The target, a Pseudobutyrivibrio peptide/nickel transport system ATP-binding protein: MEPFITVENICKTFSRNDKQNTEVLKGISFQVNQGECLGIVGESGSGKSTLARIMLGLIPATDGKIIINGKEQKGIRLGSQMVFQNPNESFNPRKTIGYGVGEGLKNKGVPQDKIDEKIDYLFDMCGLQRELKNKYPHQISGGQCQRAAIARALAMNPDILICDEATSALDATVQKQVIELLQELRRKQNITIIFISHNMALVEMFCDRAILIENGTTKRTFGPT

The starting minibinder, 63 residues long: MRKSDSGFFIKISEEEAKYLAKQVEPFIDIYLDGNSVYFELESGTSFVYHSKEAEEFYNKYLR

Here is the predicted structure of the unmutated complex.
Amino acid sequence: MEPFITVENICKTFSRNDKQNTEVLKGISFQVNQGECLGIVGESGSGKSTLARIMLGLIPATDGKIIINGKEQKGIRLGSQMVFQNPNESFNPRKTIGYGVGEGLKNKGVPQDKIDEKIDYLFDMCGLQRELKNKYPHQISGGQCQRAAIARALAMNPDILICDEATSALDATVQKQVIELLQELRRKQNITIIFISHNMALVEMFCDRAILIENGTTKRTFGPT
Amino acid sequence: MRKSDSGFFIKISEEEAKYLAKQVEPFIDIYLDGNSVYFELESGTSFVYHSKEAEEFYNKYLR
């Protein structure tokens, strides 16, 4: 099977005037198959979030490259969507949740009645009551907001979903529900998931395999292949 | 077209803003509003670079 994502010798050094440079990533390499869920595990400060931002095209690597579906990534890739740790910052507080979830479809010129249908479908898929689409972010729970953020990402029909500590701000019951949602989406939509977490137990339960990152290096790989 | 209060806001550093300024194609709008430069994706996700020098940044890298 050809790898869908190849991460090749990714290094990142942050420069500071009058101070020693900080090497956060020291040659990270791995491959991911299409539809696979790869866990990236590490302690706070290991470089996990820096790697995520490089994979999203938000910050350049100092060295190395990322190849996705045979094409070298040179910046933001619209087929890659991120689910962030803090769900309360996922939406414009002056707009409804439904507006936020449907915004990408509106920008693509999709007629509003089709957007409304898609929002209802996405809310059902993400375990959200449909009336929540008319609520503002401050009127719903953090767990509801995180599921809505997942719905927003899915509205763009991504082939890669990067989840950077996407469950860590949620209580254990809600974490399990979000993980079950992600597992179902992976299988139904053939979405490749990069699941970044410090929680090894969640990674072992959810991901097909994982890599451990310590001090900017790949320490170990887990899982069946 | 300005889209100042909609979408998904992600705060970015000056280094990130310079990198995004080189990537014109993925953005549906890039604009200055007060002390902030916004980079808006089709998804509605917006990156924001906030700085007192935002106008100078915009003129230098984005014109």
């Amino acid at each position: 099977m050809e790898p869908f994502i190849t991460v090749e010798n990714i290094c990142k050094t942050f420069s500071r005037n009058d101070k020693q440079n900080t090497e956060v990533l020291k040659g990270i390499s791995f491959q991911v198959n299409q539809g696979e869920c790869l866990g990236i595990v590490g302690e706070s400060g290991s470089g996990k979030s820096t790697l995520a931002r490089i994979m999203l095209g938000l910050i350049p690597a100092t060295d190395g490259k990322i190849i996705i579906n045979g094409k070298e990534q040179k910046g933001i890739r619209l087929g890659s969507q991120m689910v962030f740790q803090n769900p309360n910052e996922s939406f414009n507080p002056r707009k409804t949740i439904g507006y936020g979830v449907g915004e990408g479809l509106k920008n693509k010129g999709v007629p509003q009645d089709k957007i409304d249908e898609k929002i209802d479908y996405l809310f059902d898929m993400c375990g959200l009551q449909r009336e929540l689409k008319n609520k503002y972010p401050h009127q719903i729970s953090g767990g509801q907001c995180q599921r809505a953020a997942i719905a927003r990402a899915l509205a763009m029909n991504p082939d890669i979903l990067i989840c950077d500590e996407a469950t860590s701000a949620l209580d254990a019951t809600v974490q399990k529900q979000v993980i079950e949602l992600l597992q179902e989406l992976r299988r139904k939509q053939n979405i490749t998931i990069i699941f970044i977490s410090h929680n090894m137990a969640l990674v072992e339960m959810f991901c097909d395999r994982a890599i451990l990152i310590e001090n900017g290096t790949t320490k170990r790989t887990f899982g069946p292949t | 077209m300005r889209k100042s209060d909609s979408g998904f806001f992600i705060k970015i550093s000056e280094e990130e803003a310079k990198y995004l300024a080189k990537q014109v194609e993925p953005f549906i709008d890039i604009y200055l509003d007060g002390n902030s430069v916004y980079f808006e994706l089709e998804s509605g996700t917006s990156f924001v670079y906030h700085s007192k020098e935002a106008e100078e940044f915009y003129n230098k890298y984005l014109r």

At one end of the site, target loops carrying Leu58, Ile59, Pro60 and Ile76 offered a hydrophobic surface to binder Tyr19, Leu20, Leu41 and Phe47. Elsewhere, target Phe84, Ser90 and Arg152 met binder Phe8, while polar target residues such as Asn92 and Asn107 met the binder's loops. All structures and outcomes here were computed rather than measured, and real binding may differ.

The first round made Lys3Leu/Ser6Thr/Phe9Leu/Phe47His. With these in place, predicted engagement was far worse than for the starting design, which remained the current lead. The variant could not be placed reliably. Of the original residues, only Phe47 had packed firmly, against target Leu58, so a polar histidine there was a plausible cause.

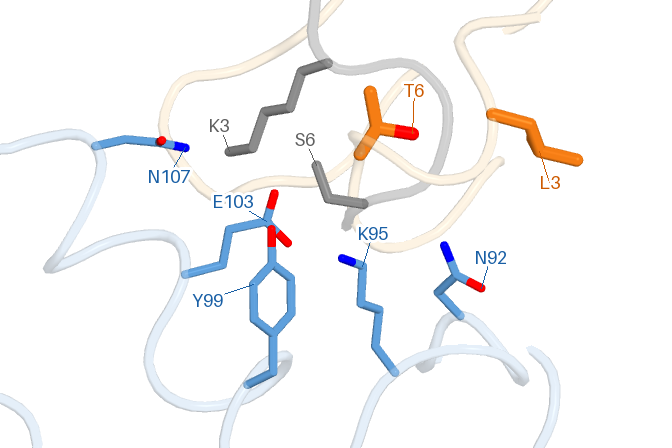
Ser6Thr and Lys3Leu, with old side chains in gray, new ones in orange, and target Asn92, Lys95, Tyr99 and Glu103 in blue. Each close-up shows one of several predicted models, with close polar atoms joined by dashes; the text goes by what most predictions agree on, which may be fewer bonds.

Next came Asp5Phe/Phe8Tyr/Tyr19Val/Phe27His, and predicted binding fell steeply, leaving no trustworthy pose. Binder Asp5 had formed a salt bridge with target Arg94, and Tyr19 had covered target Gly57 through Pro60. Phenylalanine carries no charge and valine has little reach, though neither loss was tested alone.

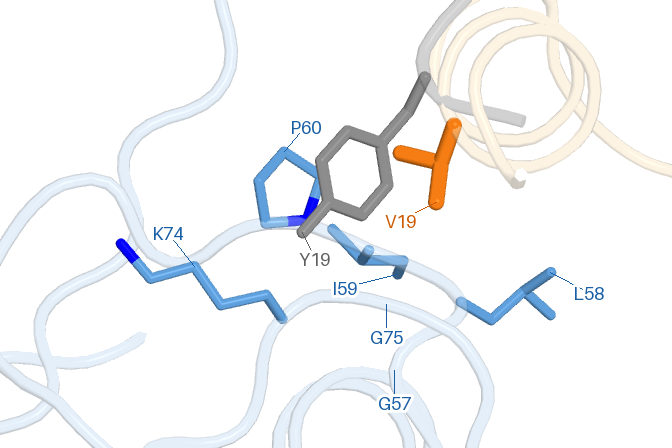
Tyr19Val beside target Gly57, Leu58, Ile59 and Pro60.

For this binder, Ile10Phe/Tyr19Trp/Leu20Ala/Leu41Asp was predicted to hinder binding severely, and its position became uncertain. Both binder leucines had rested on target Ile76, with Leu20 also reaching Leu58. Shrinking one and charging the other probably spoiled that hydrophobic fit, although the bulkier aromatics may have contributed.

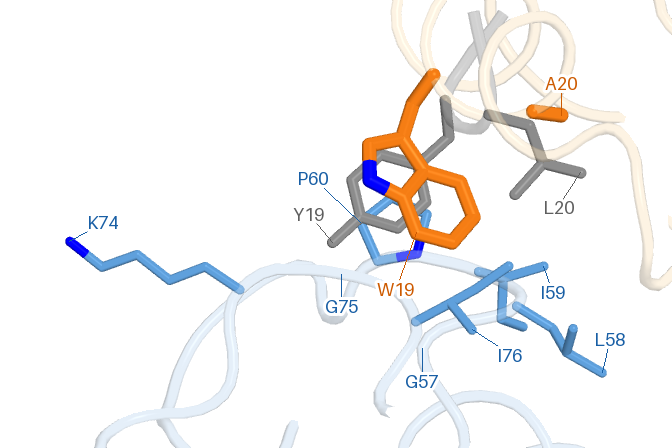
Tyr19Trp and Leu20Ala with target Leu58, Pro60 and Ile76.

Pro26Lys, applied alone, yielded a tighter predicted binder and became the current lead. Proline had packed against target Ile76, whereas lysine hydrogen-bonded to the backbone of target Lys74 and Ile76. Loops often leave carbonyls exposed, which likely suited a long donor side chain. Elsewhere, binder Glu16 gained packing against target Arg53, and binder Thr45 lost its bond to target Arg152.

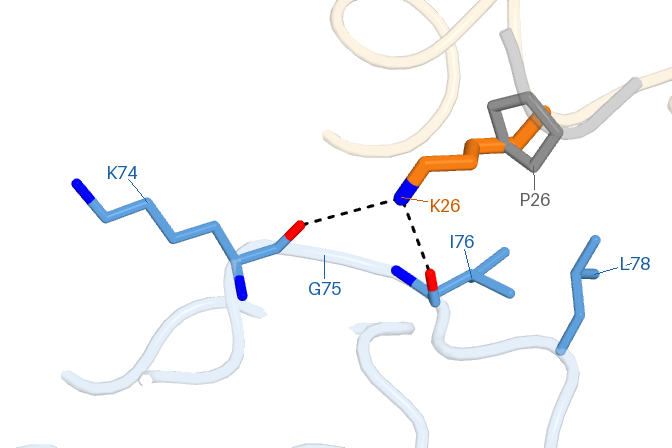
Pro26Lys beside target Lys74, Gly75 and Ile76.

With Asp5Glu/Lys11Trp/Tyr19Leu in place, modelled engagement was far worse than for the current lead, and no dependable pose emerged. Glutamate preserved the charge facing target Arg94, and binder Lys11 had only grazed target Arg53. Suspicion therefore fell on losing the broad tyrosine ring, though the added tryptophan could not be excluded.

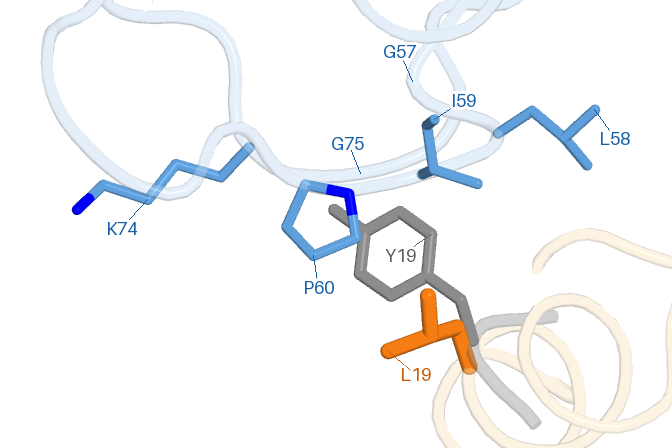
Tyr19Leu with target Gly57 through Pro60.

The following round tested Gln23Ser, and predicted binding moved sharply downward. Glutamine had lain against target Gly75 and hydrogen-bonded to the backbone of Gly57 and Ile76. Serine kept no lasting contact, apparently being too short to bridge those loops.

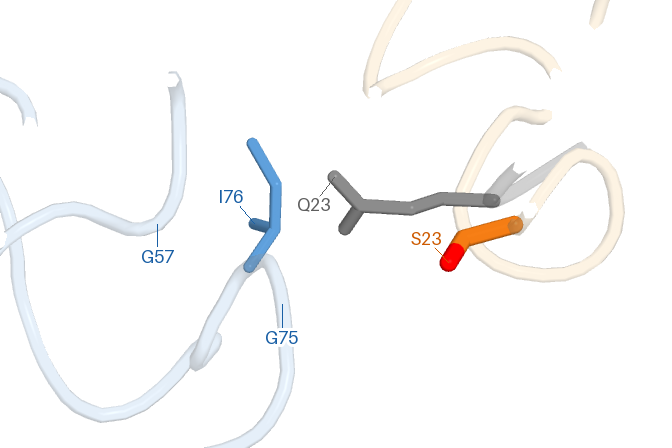
Gln23Ser with target Gly57, Gly75 and Ile76.

Ser46Ala was roughly binding-neutral in the prediction and was not kept. Neither side chain made steady contact with the target, so the hydroxyl seemed dispensable.

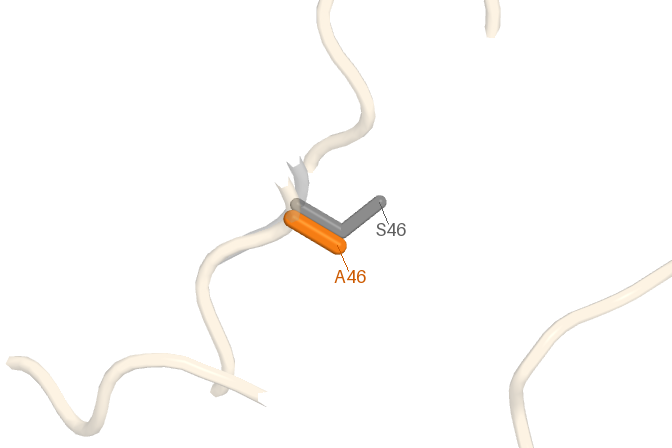
Ser46Ala, with no target residue near enough to show.

Phe9Arg/Lys11Pro/Lys22Glu/His50Glu yielded a tighter computed binder, and all four changes were carried forward. Binder Pro11 made a backbone hydrogen bond to target Arg53, Arg9 brushed target Glu89, and neither new glutamate engaged the target. Binder Phe47 gained packing against target Ile76 as Phe27 lost it, and Gln23 lost its bond to target Gly57. No single change could be credited.

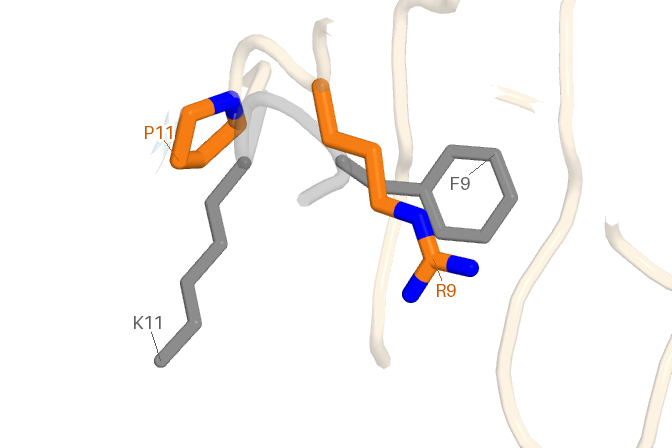
Lys11Pro and Phe9Arg, with no target residue close enough to draw.

With Phe8Val/Arg9Met/Leu20Pro/Glu42Pro in place, the target was predicted to be engaged far less well, in no reliable orientation. Valine removed the ring that had met target Phe84, Ser90 and Arg152. The prolines may also have distorted the binder's helix and the loop bonded to target Asn107.

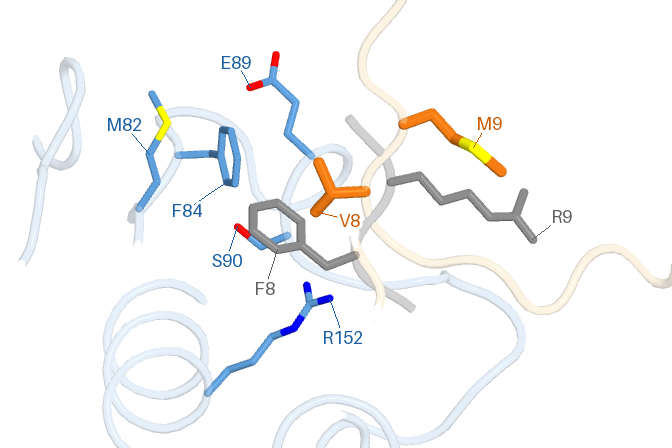
Phe8Val and Arg9Met with target Phe84, Glu89, Ser90 and Arg152.

For Tyr19Arg/Glu42Gln/Phe47Pro, the direction of predicted binding was steeply downward, with the pose unresolved. Two binder rings that had covered target Leu58 were gone. Arginine probably suited that nonpolar surface poorly, and proline, lacking a backbone NH, may have disrupted its strand.

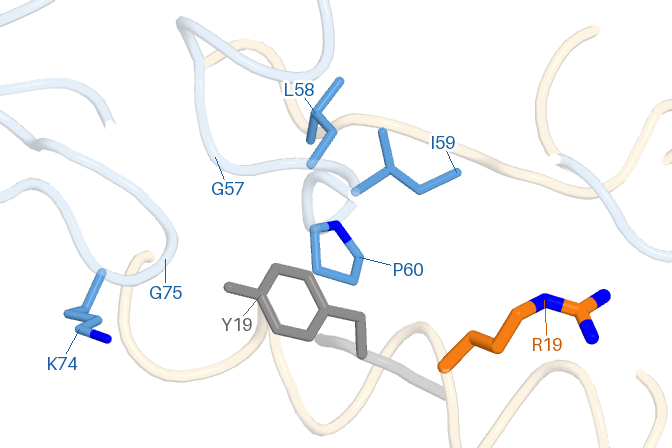
Tyr19Arg overlaid on the earlier design's pose, beside target Gly57 through Pro60.

For this binder, Ser6Tyr/Gly7Val/Glu16Ser/Gly44Ala was expected to hinder binding. Binder position 16 traded a salt bridge with target Arg53 and packing against Ile59 for a hydrogen bond to the Leu58 backbone. Binder Pro11 and Leu20 also lost contacts with target Arg53 and Leu58, respectively. Ala44 packed against target Glu103 and bonded to Arg152 through its backbone, apparently too little compensation.

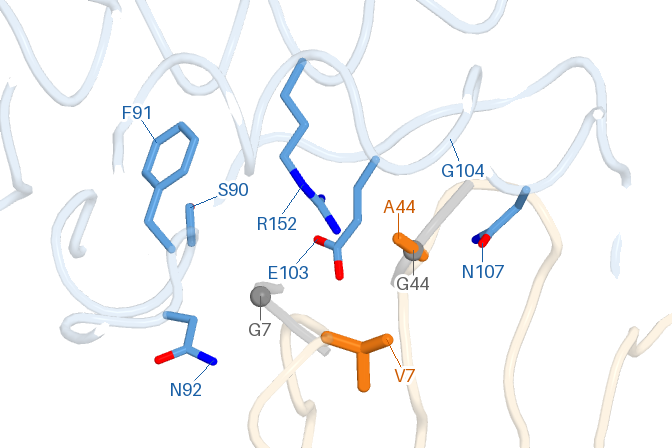
Gly7Val and Gly44Ala with target Asn92, Glu103 and Arg152.

Phe8Met/Ile12Lys/Tyr19Glu/Phe27Trp yielded a much looser predicted binder that could not be docked convincingly. It removed the rings facing target Phe84 and Leu58, and a carboxylate was likely a poor substitute for tyrosine on the hydrophobic loop.

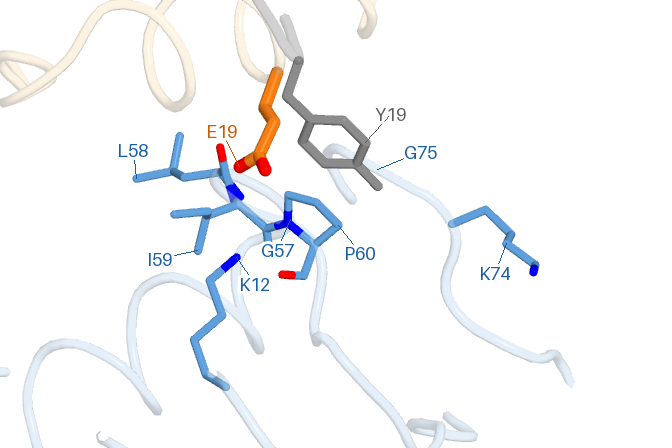
Tyr19Glu overlaid on the earlier design's pose, with target Lys12, Leu58 and Pro60.

With Arg63Asn in place, modelled engagement about matched that of the current lead, which was retained. The binder's last residue had no persistent target contact in either form.

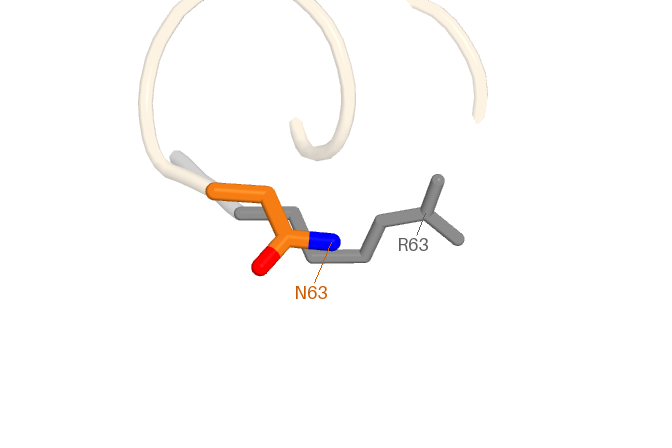
Arg63Asn, with no target residue within drawing range.

Ser43Met sent predicted binding sharply downward. Serine had packed against target Met156 and shared a backbone-to-backbone hydrogen bond with Gly104. Methionine kept the packing and reached target Leu78, but the bond disappeared, suggesting that its bulk unseated the binder loop.

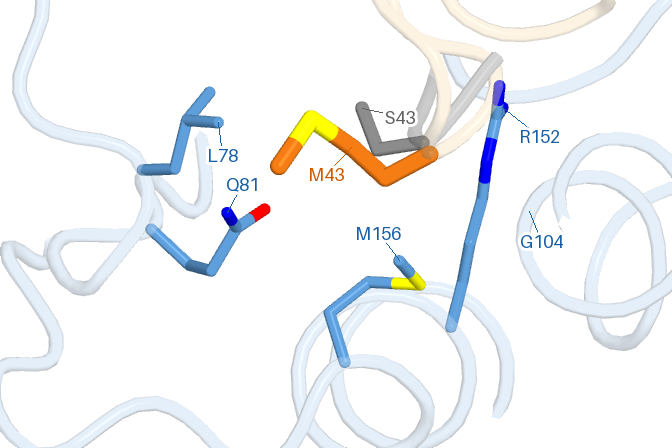
Ser43Met among target Leu78, Gly104 and Met156.

For this binder, Phe8Tyr/Gln23Asn/Thr45Asp was predicted to be about neutral and was not adopted. Tyr8 hydrogen-bonded to the backbone of target Phe84, and Asp45 formed a salt bridge with target Arg152. The shorter Asn23, however, lost glutamine's hold on target Gly75 and Ile76. Gains and losses may have cancelled.

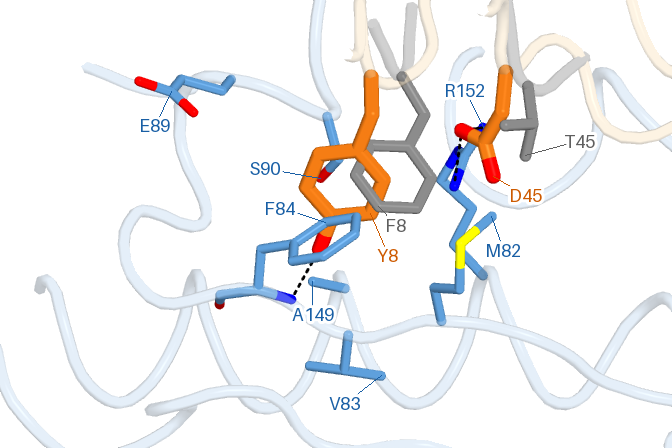
Phe8Tyr and Thr45Asp with target Phe84, Ser90 and Arg152.

Lys26Gln/Thr45Asp/Phe47Thr, applied to the current lead, yielded a far looser computed binder with no credible pose. Since Asp45 had just been tolerated in other company, the likelier causes were replacing the lysine bonded to target Ile76 and the ring covering target Leu58 and Ile76.

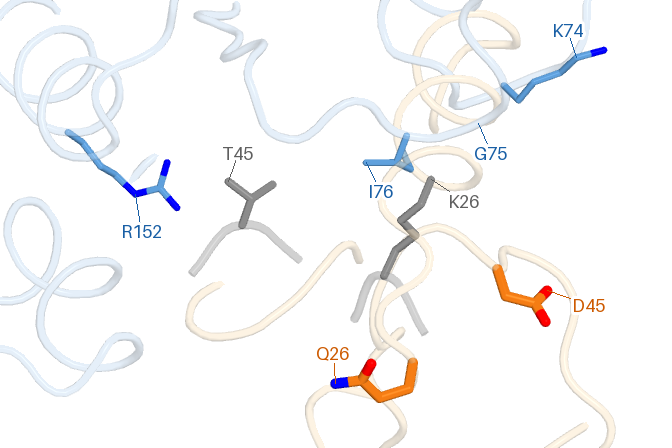
Lys26Gln and Thr45Asp overlaid on the earlier design's pose, with target Lys74, Ile76 and Arg152.

With Asp5Gln/Glu40Asp/Arg63Asn in place, predicted engagement improved, and the changes were kept. Where Asp5 had made only glancing contact, Gln5 hydrogen-bonded to target Lys95 and, through its backbone, to Tyr99. Shortening binder Glu40 withdrew a negative charge from target Glu103, plausibly easing repulsion. Binder Ser6 and Gly7 gained backbone bonds to target Asn92 and Glu103, while Phe8 shifted from target Phe84 to Phe91. Arg63Asn had been neutral alone, which pointed to the other two changes.

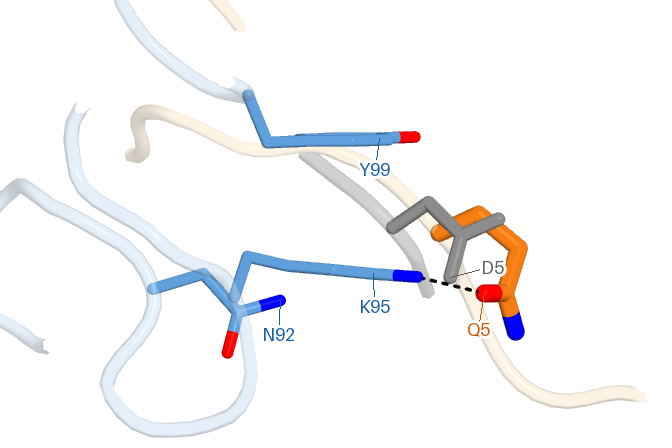
Asp5Gln with target Asn92, Lys95 and Tyr99.

That design was the best overall, with a confidently modelled interface and far better predicted binding than the start: MRKSQSGFRIPISEEEAKYLAEQVEKFIDIYLDGNSVYFDLESGTSFVYESKEAEEFYNKYLN

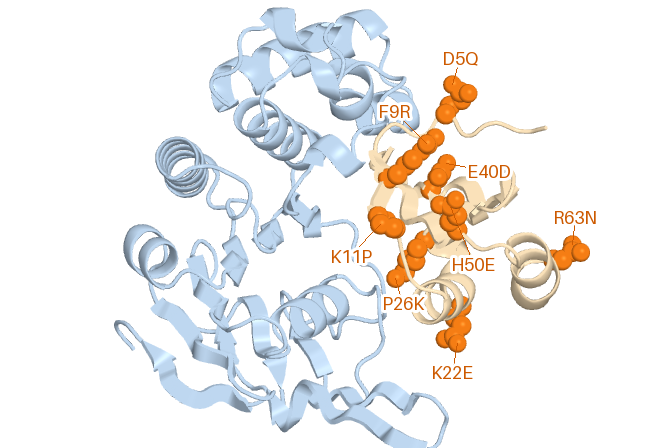
The final complex, with the target pale blue, the binder pale orange and side chains that differ from the start as orange spheres.

For this target, the predictions favored aromatic and aliphatic cover for Leu58 through Pro60 and Ile76, supplied by binder Tyr19, Phe47, Leu20 and Leu41. They also favored a ring at binder position 8 near target Ser90, and an acidic Glu16 opposite target Arg53. These preferences were inferred from contacts and grouped changes. Single changes gave firmer support for long hydrogen-bond donors, binder Gln23 and Lys26, reaching the target's loop backbone, and for a small Ser43 beside target Gly104.

The best predicted design also used the backbone of Pro11 to bond to target Arg53, placed a neutral Gln5 by target Lys95, and kept the acid at position 40 clear of target Glu103. The predictions argued against shortening Gln23 or enlarging Ser43 and, less directly, against small, charged or proline residues at the binder's hydrophobic anchors.